Researcher: The target is the addiction module toxin RelE from Bacteroidota: MSFKITTLPNFDRELKALAKKYPSIKLDLLQLINSLSDDPFQGDGLGKDCYKVRMKISSKGKGKSGGSRVITCVKVINEQITLISIYDKSEQADIADKLLQQLLKDAGLL

The starting nanobody, numbered sequentially along its chain, is: EVQLVESGGGLVQPGRSLTLSCAASGFDIRGSISGWYRQAPGKQRELVAAIEGDGTNYADSVKGRFTISRDNAKNSIYLQMNSLRPEDTALYYCAIYKNDWGFGLGNDDYAYWGQGTQVTVSS

The two are predicted to dock like this:
Amino acid sequence: MSFKITTLPNFDRELKALAKKYPSIKLDLLQLINSLSDDPFQGDGLGKDCYKVRMKISSKGKGKSGGSRVITCVKVINEQITLISIYDKSEQADIADKLLQQLLKDAGLL
Amino acid sequence: EVQLVESGGGLVQPGRSLTLSCAASGFDIRGSISGWYRQAPGKQRELVAAIEGDGTNYADSVKGRFTISRDNAKNSIYLQMNSLRPEDTALYYCAIYKNDWGFGLGNDDYAYWGQGTQVTVSS
């Protein structure tokens, strides 16, 4: 069973903003995407088929670990993983439930 | 017109080495993410290695054995494959992500792809 990776417009916008701050983030994300093919359910469960996945930002200052969070939605029936949101942990601890619900509803993932 | 031409594949014995090449035309690779993917029969295509600027990234299954590199003067990327194993048998594709990748990094429609070069590792 193989999972396809897609993104939402919200994710793309957030990734673009982080890429301006952190030059490594695109390669860091490619590594995570490859890992998700082998382990689609990684991270902390948030309900609604969603997970919060820790992703290191390699270009973020030395001695810092973690660094970003990627919110995924895994639809097993569709063999699809949708990247919902990405954020810098130092700027944001969690995604707000209200925002997550709206993003899922707008994407037809509820 | 963007074209990616892979070469360097072949049949080799386990433990041997190959170098794959991907020559790009119609697109300057310097500002983009470039990568090598492979697809074995009946399996999903998987990322093997990627390069952007001086940064590189590898699948766990190839770390320490494969090296991705880029030659900007030749507008080409390479994959040096050492200590080849039967499990490395696959069709190898190069991919170069378009500059506007921010909304499609995991989406094949936002990359240019070659036709692939076969690598077969067998006794």

Modeller: All the structures and binding outcomes here are computed, not measured.

Researcher: The first variant is p.Asp54Gly + p.Trp101Gly + p.Gly106Ser. In the binder's CDR3, Trp101 rests against target Lys26, while Gly106 and CDR2's Asp54 have no stable contact. Does it improve recognition of the target?

Modeller: No, predicted recognition worsens, so the starting design remains the reference. No reliable bound arrangement emerges. Losing the large indole may remove useful packing, but the substitutions cannot be judged separately.

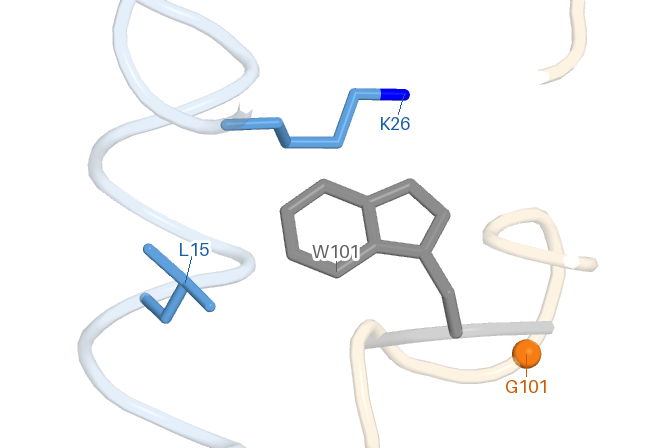
Close-up of p.Trp101Gly laid onto the earlier pose, with the old side chain gray, the new residue orange and target Leu15 and Lys26 blue. Each close-up shows one of several predicted models, with close polar atoms joined by dashes; a bond that most other predictions lack is treated as absent in the text.

Researcher: Binder Asp109 in CDR3 has no lasting contact. With p.Asp109Glu, does the binder become less sticky toward the target?

Modeller: No, it is predicted to be stickier, and this becomes the reference. Glu109 forms a salt bridge with target Lys4, and binder Trp101 gains contact with target Ala19. The extra methylene probably brings the carboxylate within reach of the lysine.

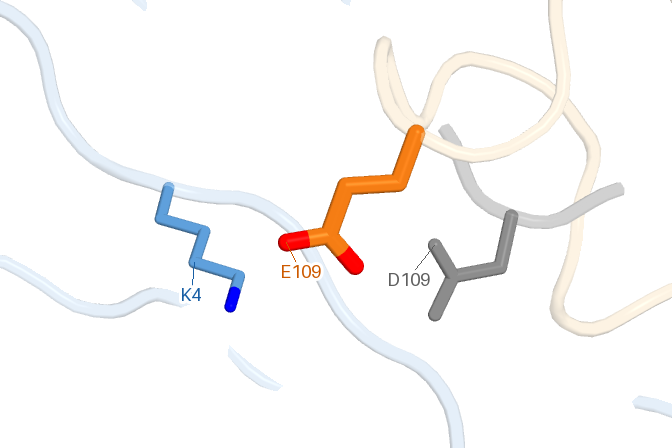
Close-up of p.Asp109Glu with target Lys4.

Researcher: Binder Gly55 in CDR2 only grazes target Leu27. If p.Gly55Val were made, would binding suffer?

Modeller: No, modelled binding actually improves, and the substitution is kept. Val55 sits against target Pro23, Ser24 and Leu27. Filling that space seems to outweigh two losses: binder Asn57's hydrogen bond to the target Leu27 backbone, and binder Leu105's contact with target Leu29.

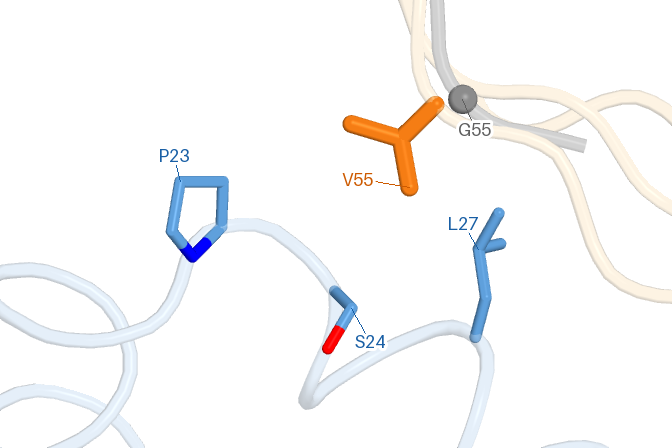
Close-up of p.Gly55Val with target Pro23, Ser24 and Leu27.

Researcher: Binder Ile33 in CDR1 contacts target Lys26 and Leu27. In CDR3, Tyr97 meets target Leu30, and Trp101 covers target Leu15, Lys16 and Lys26. Does p.Ile33Leu + p.Tyr97Ala + p.Trp101Asp improve recognition?

Modeller: No, computed recognition worsens, and the reference stands. Leu33 meets target Leu27 and Leu30, but Ala97 has no stable contact and Asp101 merely brushes target Asp12. Removing both aromatic side chains probably costs more than is gained elsewhere, such as binder Phe103 settling against target Leu29 and Ile33.

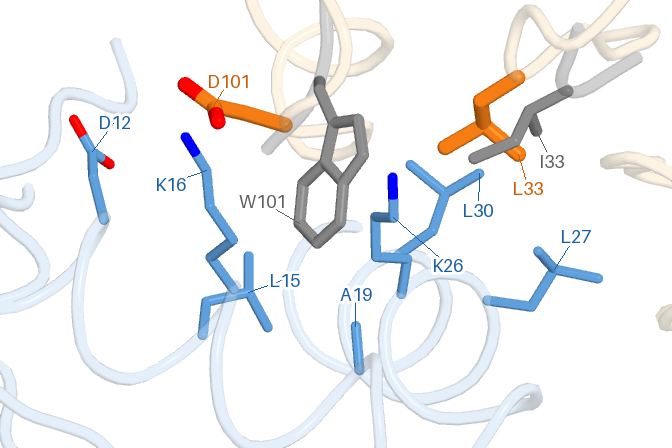
Close-up of p.Ile33Leu + p.Trp101Asp with target residues including Asp12, Leu15, Lys26, Leu27 and Leu30.

Researcher: Binder Thr56 in CDR2 lightly touches target Leu27. Is the binder less sticky with p.Thr56Ala?

Modeller: No, it is predicted to be about equally sticky, so the reference keeps threonine. Ala56 touches the same leucine just as lightly, suggesting that this side chain contributes little.

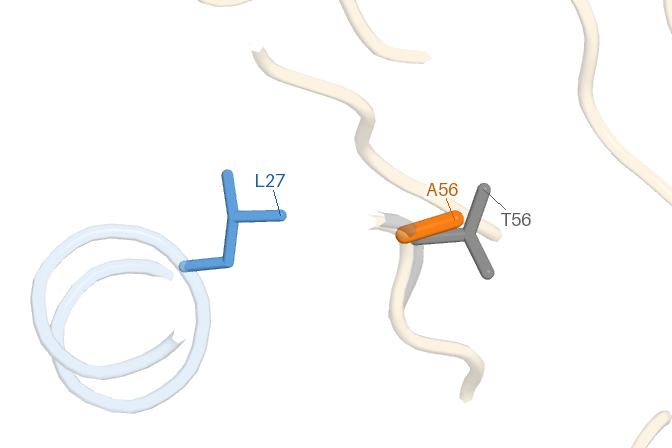
Close-up of p.Thr56Ala with target Leu27.

Researcher: Would binding suffer with p.Ile33Gln alone, replacing the CDR1 isoleucine that lies against target Lys26 and Leu27?

Modeller: Yes, predicted binding suffers badly, and isoleucine stays. Gln33 retains only target Leu27. Binder Asn57 also loses its packing against target Gln31, as does binder Leu105 against target Lys26. A polar amide may be costly to bury beside a leucine without a hydrogen-bond partner.

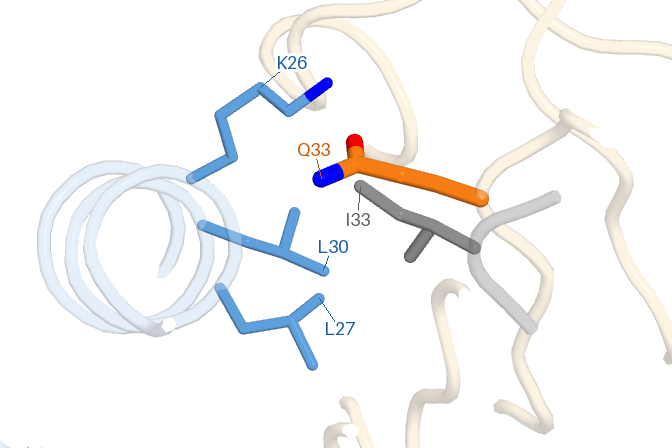
Close-up of p.Ile33Gln with target Lys26, Leu27 and Leu30.

Researcher: Binder Tyr58 in CDR2 skims target Gln31. In CDR3, Leu105 contacts target Lys26 and Leu30, and Asp108 has no regular partner. Does p.Tyr58Glu + p.Leu105Val + p.Asp108Tyr improve recognition?

Modeller: No, modelled recognition is essentially unaffected, and the reference stands. Glu58 still skims target Gln31, Val105 meets target Leu30 and Ile33, and Tyr108 finds no partner. The charge changes seem too peripheral to matter, while valine preserves a hydrophobic contact.

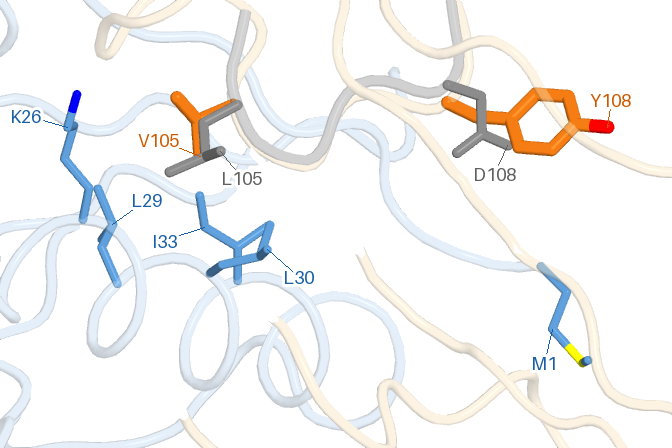
Close-up of p.Leu105Val + p.Asp108Tyr with target Met1, Lys26, Leu29, Leu30 and Ile33.

Researcher: Binder Val55 lies against target Pro23, Ser24 and Leu27. Does p.Val55Gln make the binder less sticky?

Modeller: No, it is expected to be about as sticky, and valine stays. Gln55 keeps target Pro23 and Ser24, while binder framework Tyr37 gains a hydrogen bond to target Asn34. Position 55 apparently need not be hydrophobic, provided its side chain fits this patch.

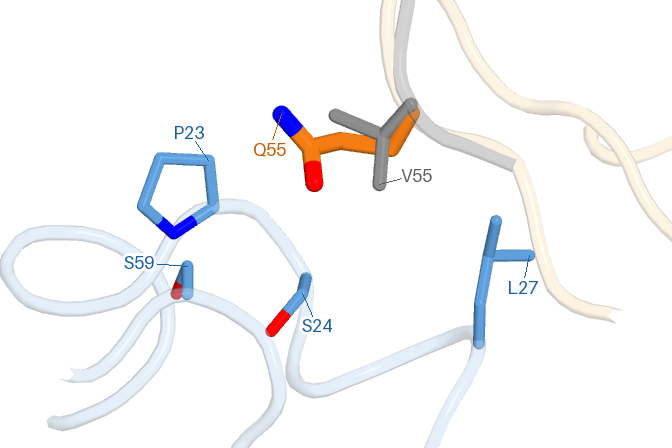
Close-up of p.Val55Gln with target Pro23, Ser24, Leu27 and Ser59.

Researcher: Binder Tyr97 leans on target Leu30. If p.Tyr97Phe were made, would binding suffer?

Modeller: No, predicted binding holds steady, and the reference is unchanged. Phe97 leans on the same leucine, so the ring probably supplies the contact and the hydroxyl adds little.

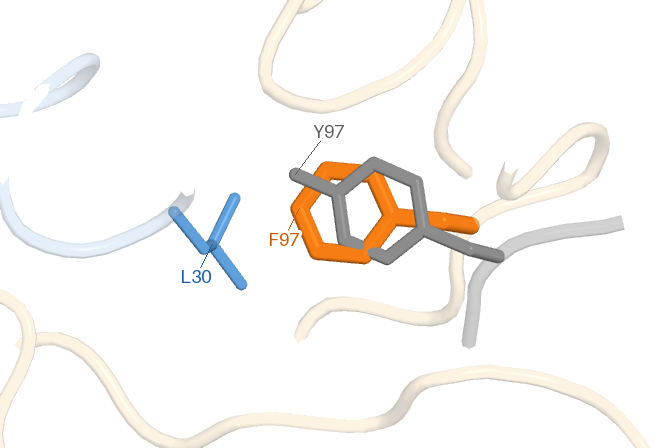
Close-up of p.Tyr97Phe with target Leu30.

Researcher: Binder Asn57 in CDR2 contacts target Leu27 and hydrogen-bonds to target Asp28 and Gln31. Binder Trp101 covers target Leu15, Lys16 and Lys26, and binder Gly106 grazes target Leu30 and Ile33. Does p.Asn57Lys + p.Trp101Leu + p.Gly106Asn improve recognition?

Modeller: No, predicted recognition worsens, and the variant is dropped. Lys57 forms a salt bridge with target Asp28 and hydrogen bonds with target Gln31 and Ser58, and Asn106 bonds to target Ser37. Leu101, however, keeps only target Lys26. Losing the broad indole surface may outweigh the new polar contacts, though its effect is not isolated.

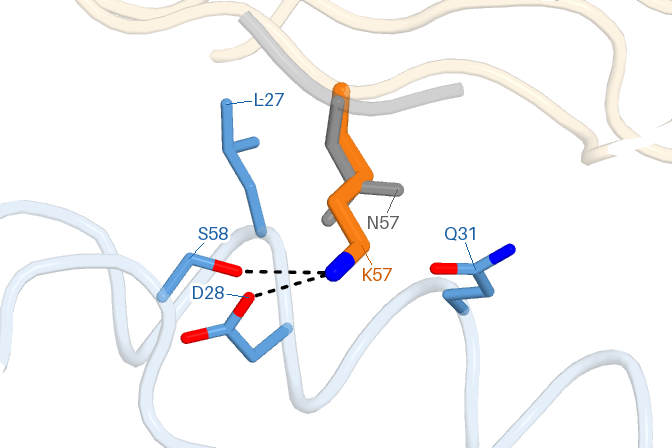
Close-up of p.Asn57Lys with target Leu27, Asp28, Gln31 and Ser58.

Researcher: In CDR3, Gly104 has no stable contact, Leu105 meets target Lys26 and Leu30, and Gly106 brushes target Leu30 and Ile33. With p.Gly104Leu + p.Leu105Arg + p.Gly106Asn, is the binder less sticky?

Modeller: No, it is modelled as stickier and becomes the reference. Leu104 nestles against target Thr7, Leu15 and Leu29. Arg105 lies along target Thr6 and hydrogen-bonds to target Thr7. Asn106 bonds to target Ser37 and the backbone of target Phe3 and Ile5. Binder Phe103 now covers target Lys26, Leu29 and Leu30. The loop probably benefits from engaging the target's strand while still covering its helix, but the credit belongs to the combination.

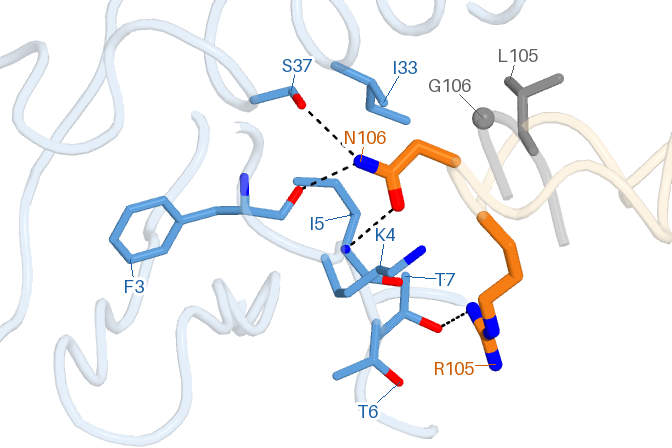
Close-up of p.Leu105Arg + p.Gly106Asn with target Phe3 through Thr7, Ile33 and Ser37.

Researcher: Binder Phe103 now has those contacts, binder Tyr97 meets target Leu30, and CDR3's Asp100 just reaches target Lys26. Would binding suffer with p.Tyr97Asp + p.Asp100Ser + p.Phe103Arg?

Modeller: Yes, computed binding suffers severely, and the reference stands. Asp97 and Ser100 make no lasting contact, Arg103 only grazes target Thr7, and binder Leu104 loses target Thr7 and Leu15. Charged groups are probably poor replacements for aromatic rings over a leucine-rich surface.

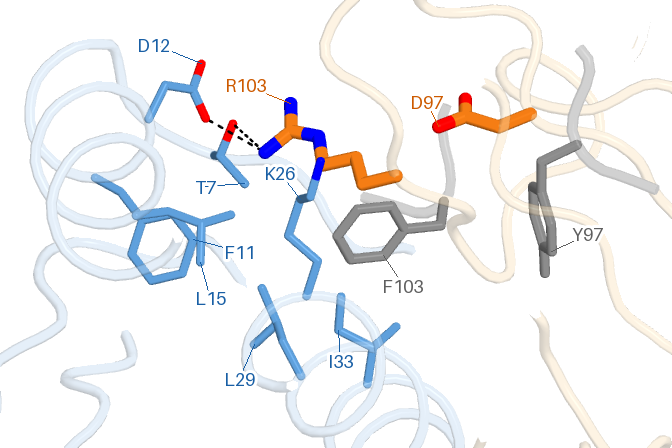
Close-up of p.Tyr97Asp + p.Phe103Arg with target residues including Thr7, Leu15, Lys26 and Leu29.

Researcher: Binder Asn107 in CDR3 has no consistent target partner. Does p.Asn107Asp confer better recognition?

Modeller: No, predicted recognition is about the same, and asparagine stays. Asp107 has no partner either, so its charge probably has little to act on.

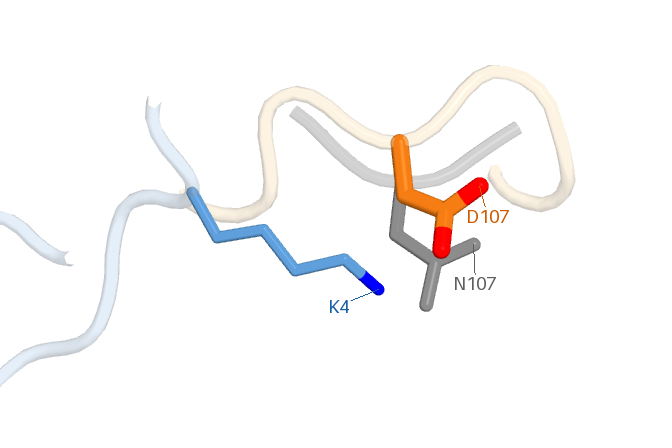
Close-up of p.Asn107Asp with target Lys4.

Researcher: On the binder, Asp54 lacks stable contact, Val55 meets target Pro23, Ser24 and Leu27, and Arg105 engages target Thr6 and Thr7. Does p.Asp54Gly + p.Val55Thr + p.Arg105Leu make it less sticky?

Modeller: Yes, it is predicted to be less sticky, so none is kept. Gly54 contacts nothing steadily, Thr55 loses target Pro23, and Leu105 only brushes target Ile5 and Thr6, without the hydrogen bond to target Thr7. Either loss could contribute, as could extra flexibility from glycine.

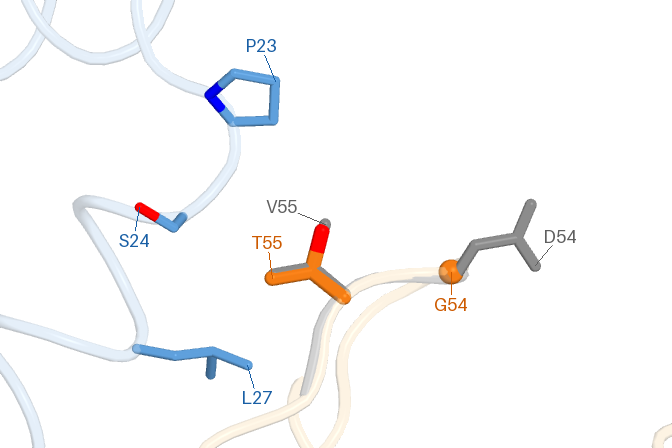
Close-up of p.Asp54Gly + p.Val55Thr with target Pro23, Ser24 and Leu27.

Researcher: Binder Leu104 sits among target Thr7, Leu15 and Leu29. If p.Leu104Ala were made, would binding suffer?

Modeller: No, modelled binding holds roughly steady, and the reference keeps leucine. Ala104 makes only glancing contacts, including target Thr7 and Leu29, while binder Arg105 gains a salt bridge with target Asp12. Either that compensates, or leucine's bulk matters less than its contacts suggest.

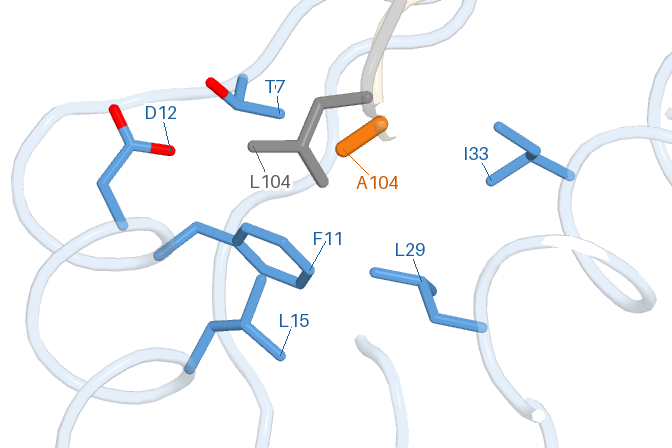
Close-up of p.Leu104Ala with target residues including Thr7, Asp12, Leu15 and Leu29.

Researcher: Binder Val55 covers target Pro23, Ser24 and Leu27, binder Asn57 bonds to target Asp28 and Gln31, and binder Asn106 bonds to the target's Phe3, Ile5 and Ser37. Does p.Val55Arg + p.Asn57Lys + p.Asn106Gly improve recognition?

Modeller: No, computed recognition worsens, and the reference stands. Arg55 keeps only target Ser24, and Gly106 has no stable contact. Lys57 pairs with target Asp28 and bonds to target Ser58, but that apparently cannot repay the lost packing and hydrogen bonds.

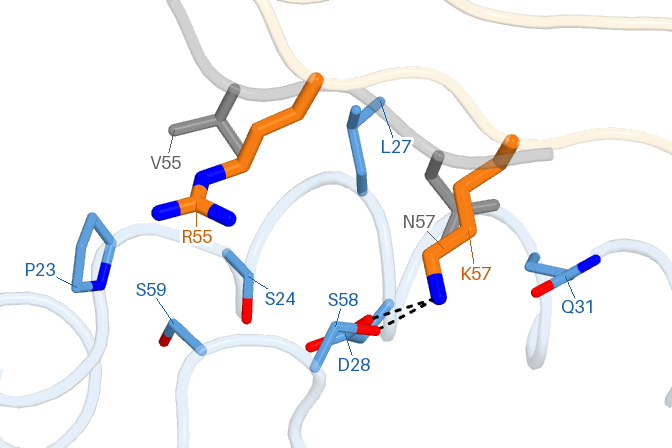
Close-up of p.Val55Arg + p.Asn57Lys with target residues including Ser24, Leu27, Asp28, Gln31 and Ser58.

Researcher: Binder Asp100 grazes target Lys26. With p.Asp100Ser alone, is the binder less sticky?

Modeller: No, predicted stickiness is about equal, and aspartate stays. Ser100 makes a backbone hydrogen bond to target Lys26. This tolerance suggests that the severe loss with p.Tyr97Asp + p.Asp100Ser + p.Phe103Arg comes from replacing one or both rings.

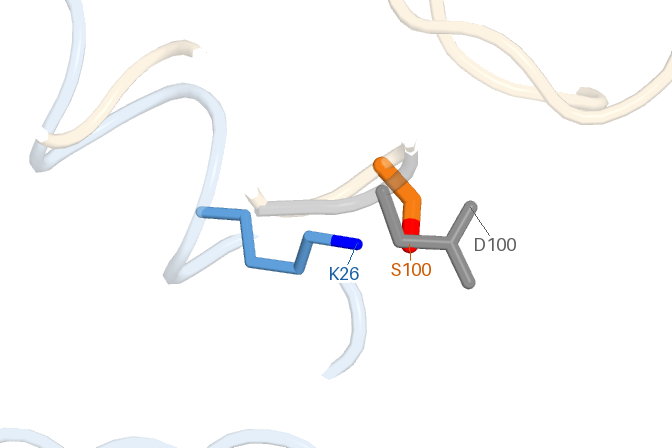
Close-up of p.Asp100Ser with target Lys26.

Researcher: Which design is best overall?

Modeller: The one carrying p.Gly55Val + p.Gly104Leu + p.Leu105Arg + p.Gly106Asn + p.Asp109Glu. It is predicted to bind far better than the start, with moderate confidence in its interface. Its sequence is: EVQLVESGGGLVQPGRSLTLSCAASGFDIRGSISGWYRQAPGKQRELVAAIEGDVTNYADSVKGRFTISRDNAKNSIYLQMNSLRPEDTALYYCAIYKNDWGFLRNNDEYAYWGQGTQVTVSS

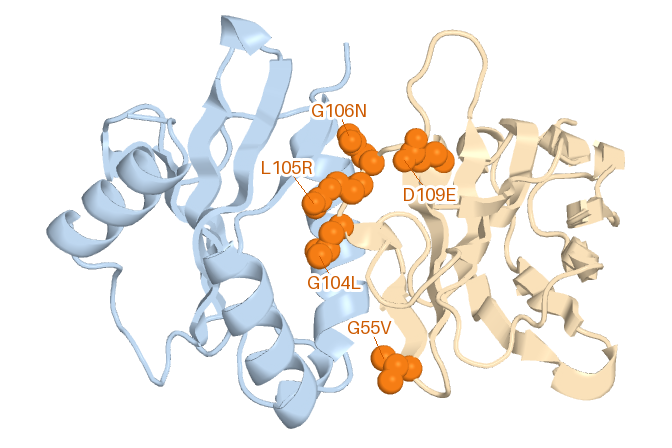
The whole final complex, with the target pale blue, the binder pale orange and side chains that differ from the start as orange spheres.

Researcher: What does this target want from a binder?

Modeller: The predictions favor hydrophobic cover for the target helix bearing Lys26, Leu27, Leu29 and Leu30. On the binder, that means isoleucine at 33, tyrosine or phenylalanine at 97, and the rings of Trp101 and Phe103, supported by framework Leu47. Binder position 55 does best with a side chain that reaches target Pro23 and Ser24, as valine and glutamine do.

Polar contacts surround this patch: binder Glu52 pairs with target Lys26, binder Asn57 bonds to target Asp28 and Gln31, and binder Arg105 and Asn106 bond along the target's N-terminal strand. Glutamate is favored over aspartate at binder position 109, although its salt bridge to target Lys4 is not among the final design's contacts.

The predictions argue most directly against glutamine at binder position 33. They also caution against putting charges at 97 and 103, shrinking Trp101, or removing the strand hydrogen bonds from 105 and 106, though that evidence comes from combined substitutions. Binder positions 56, 100, 104 and 107 each tolerate a single substitution with little predicted change.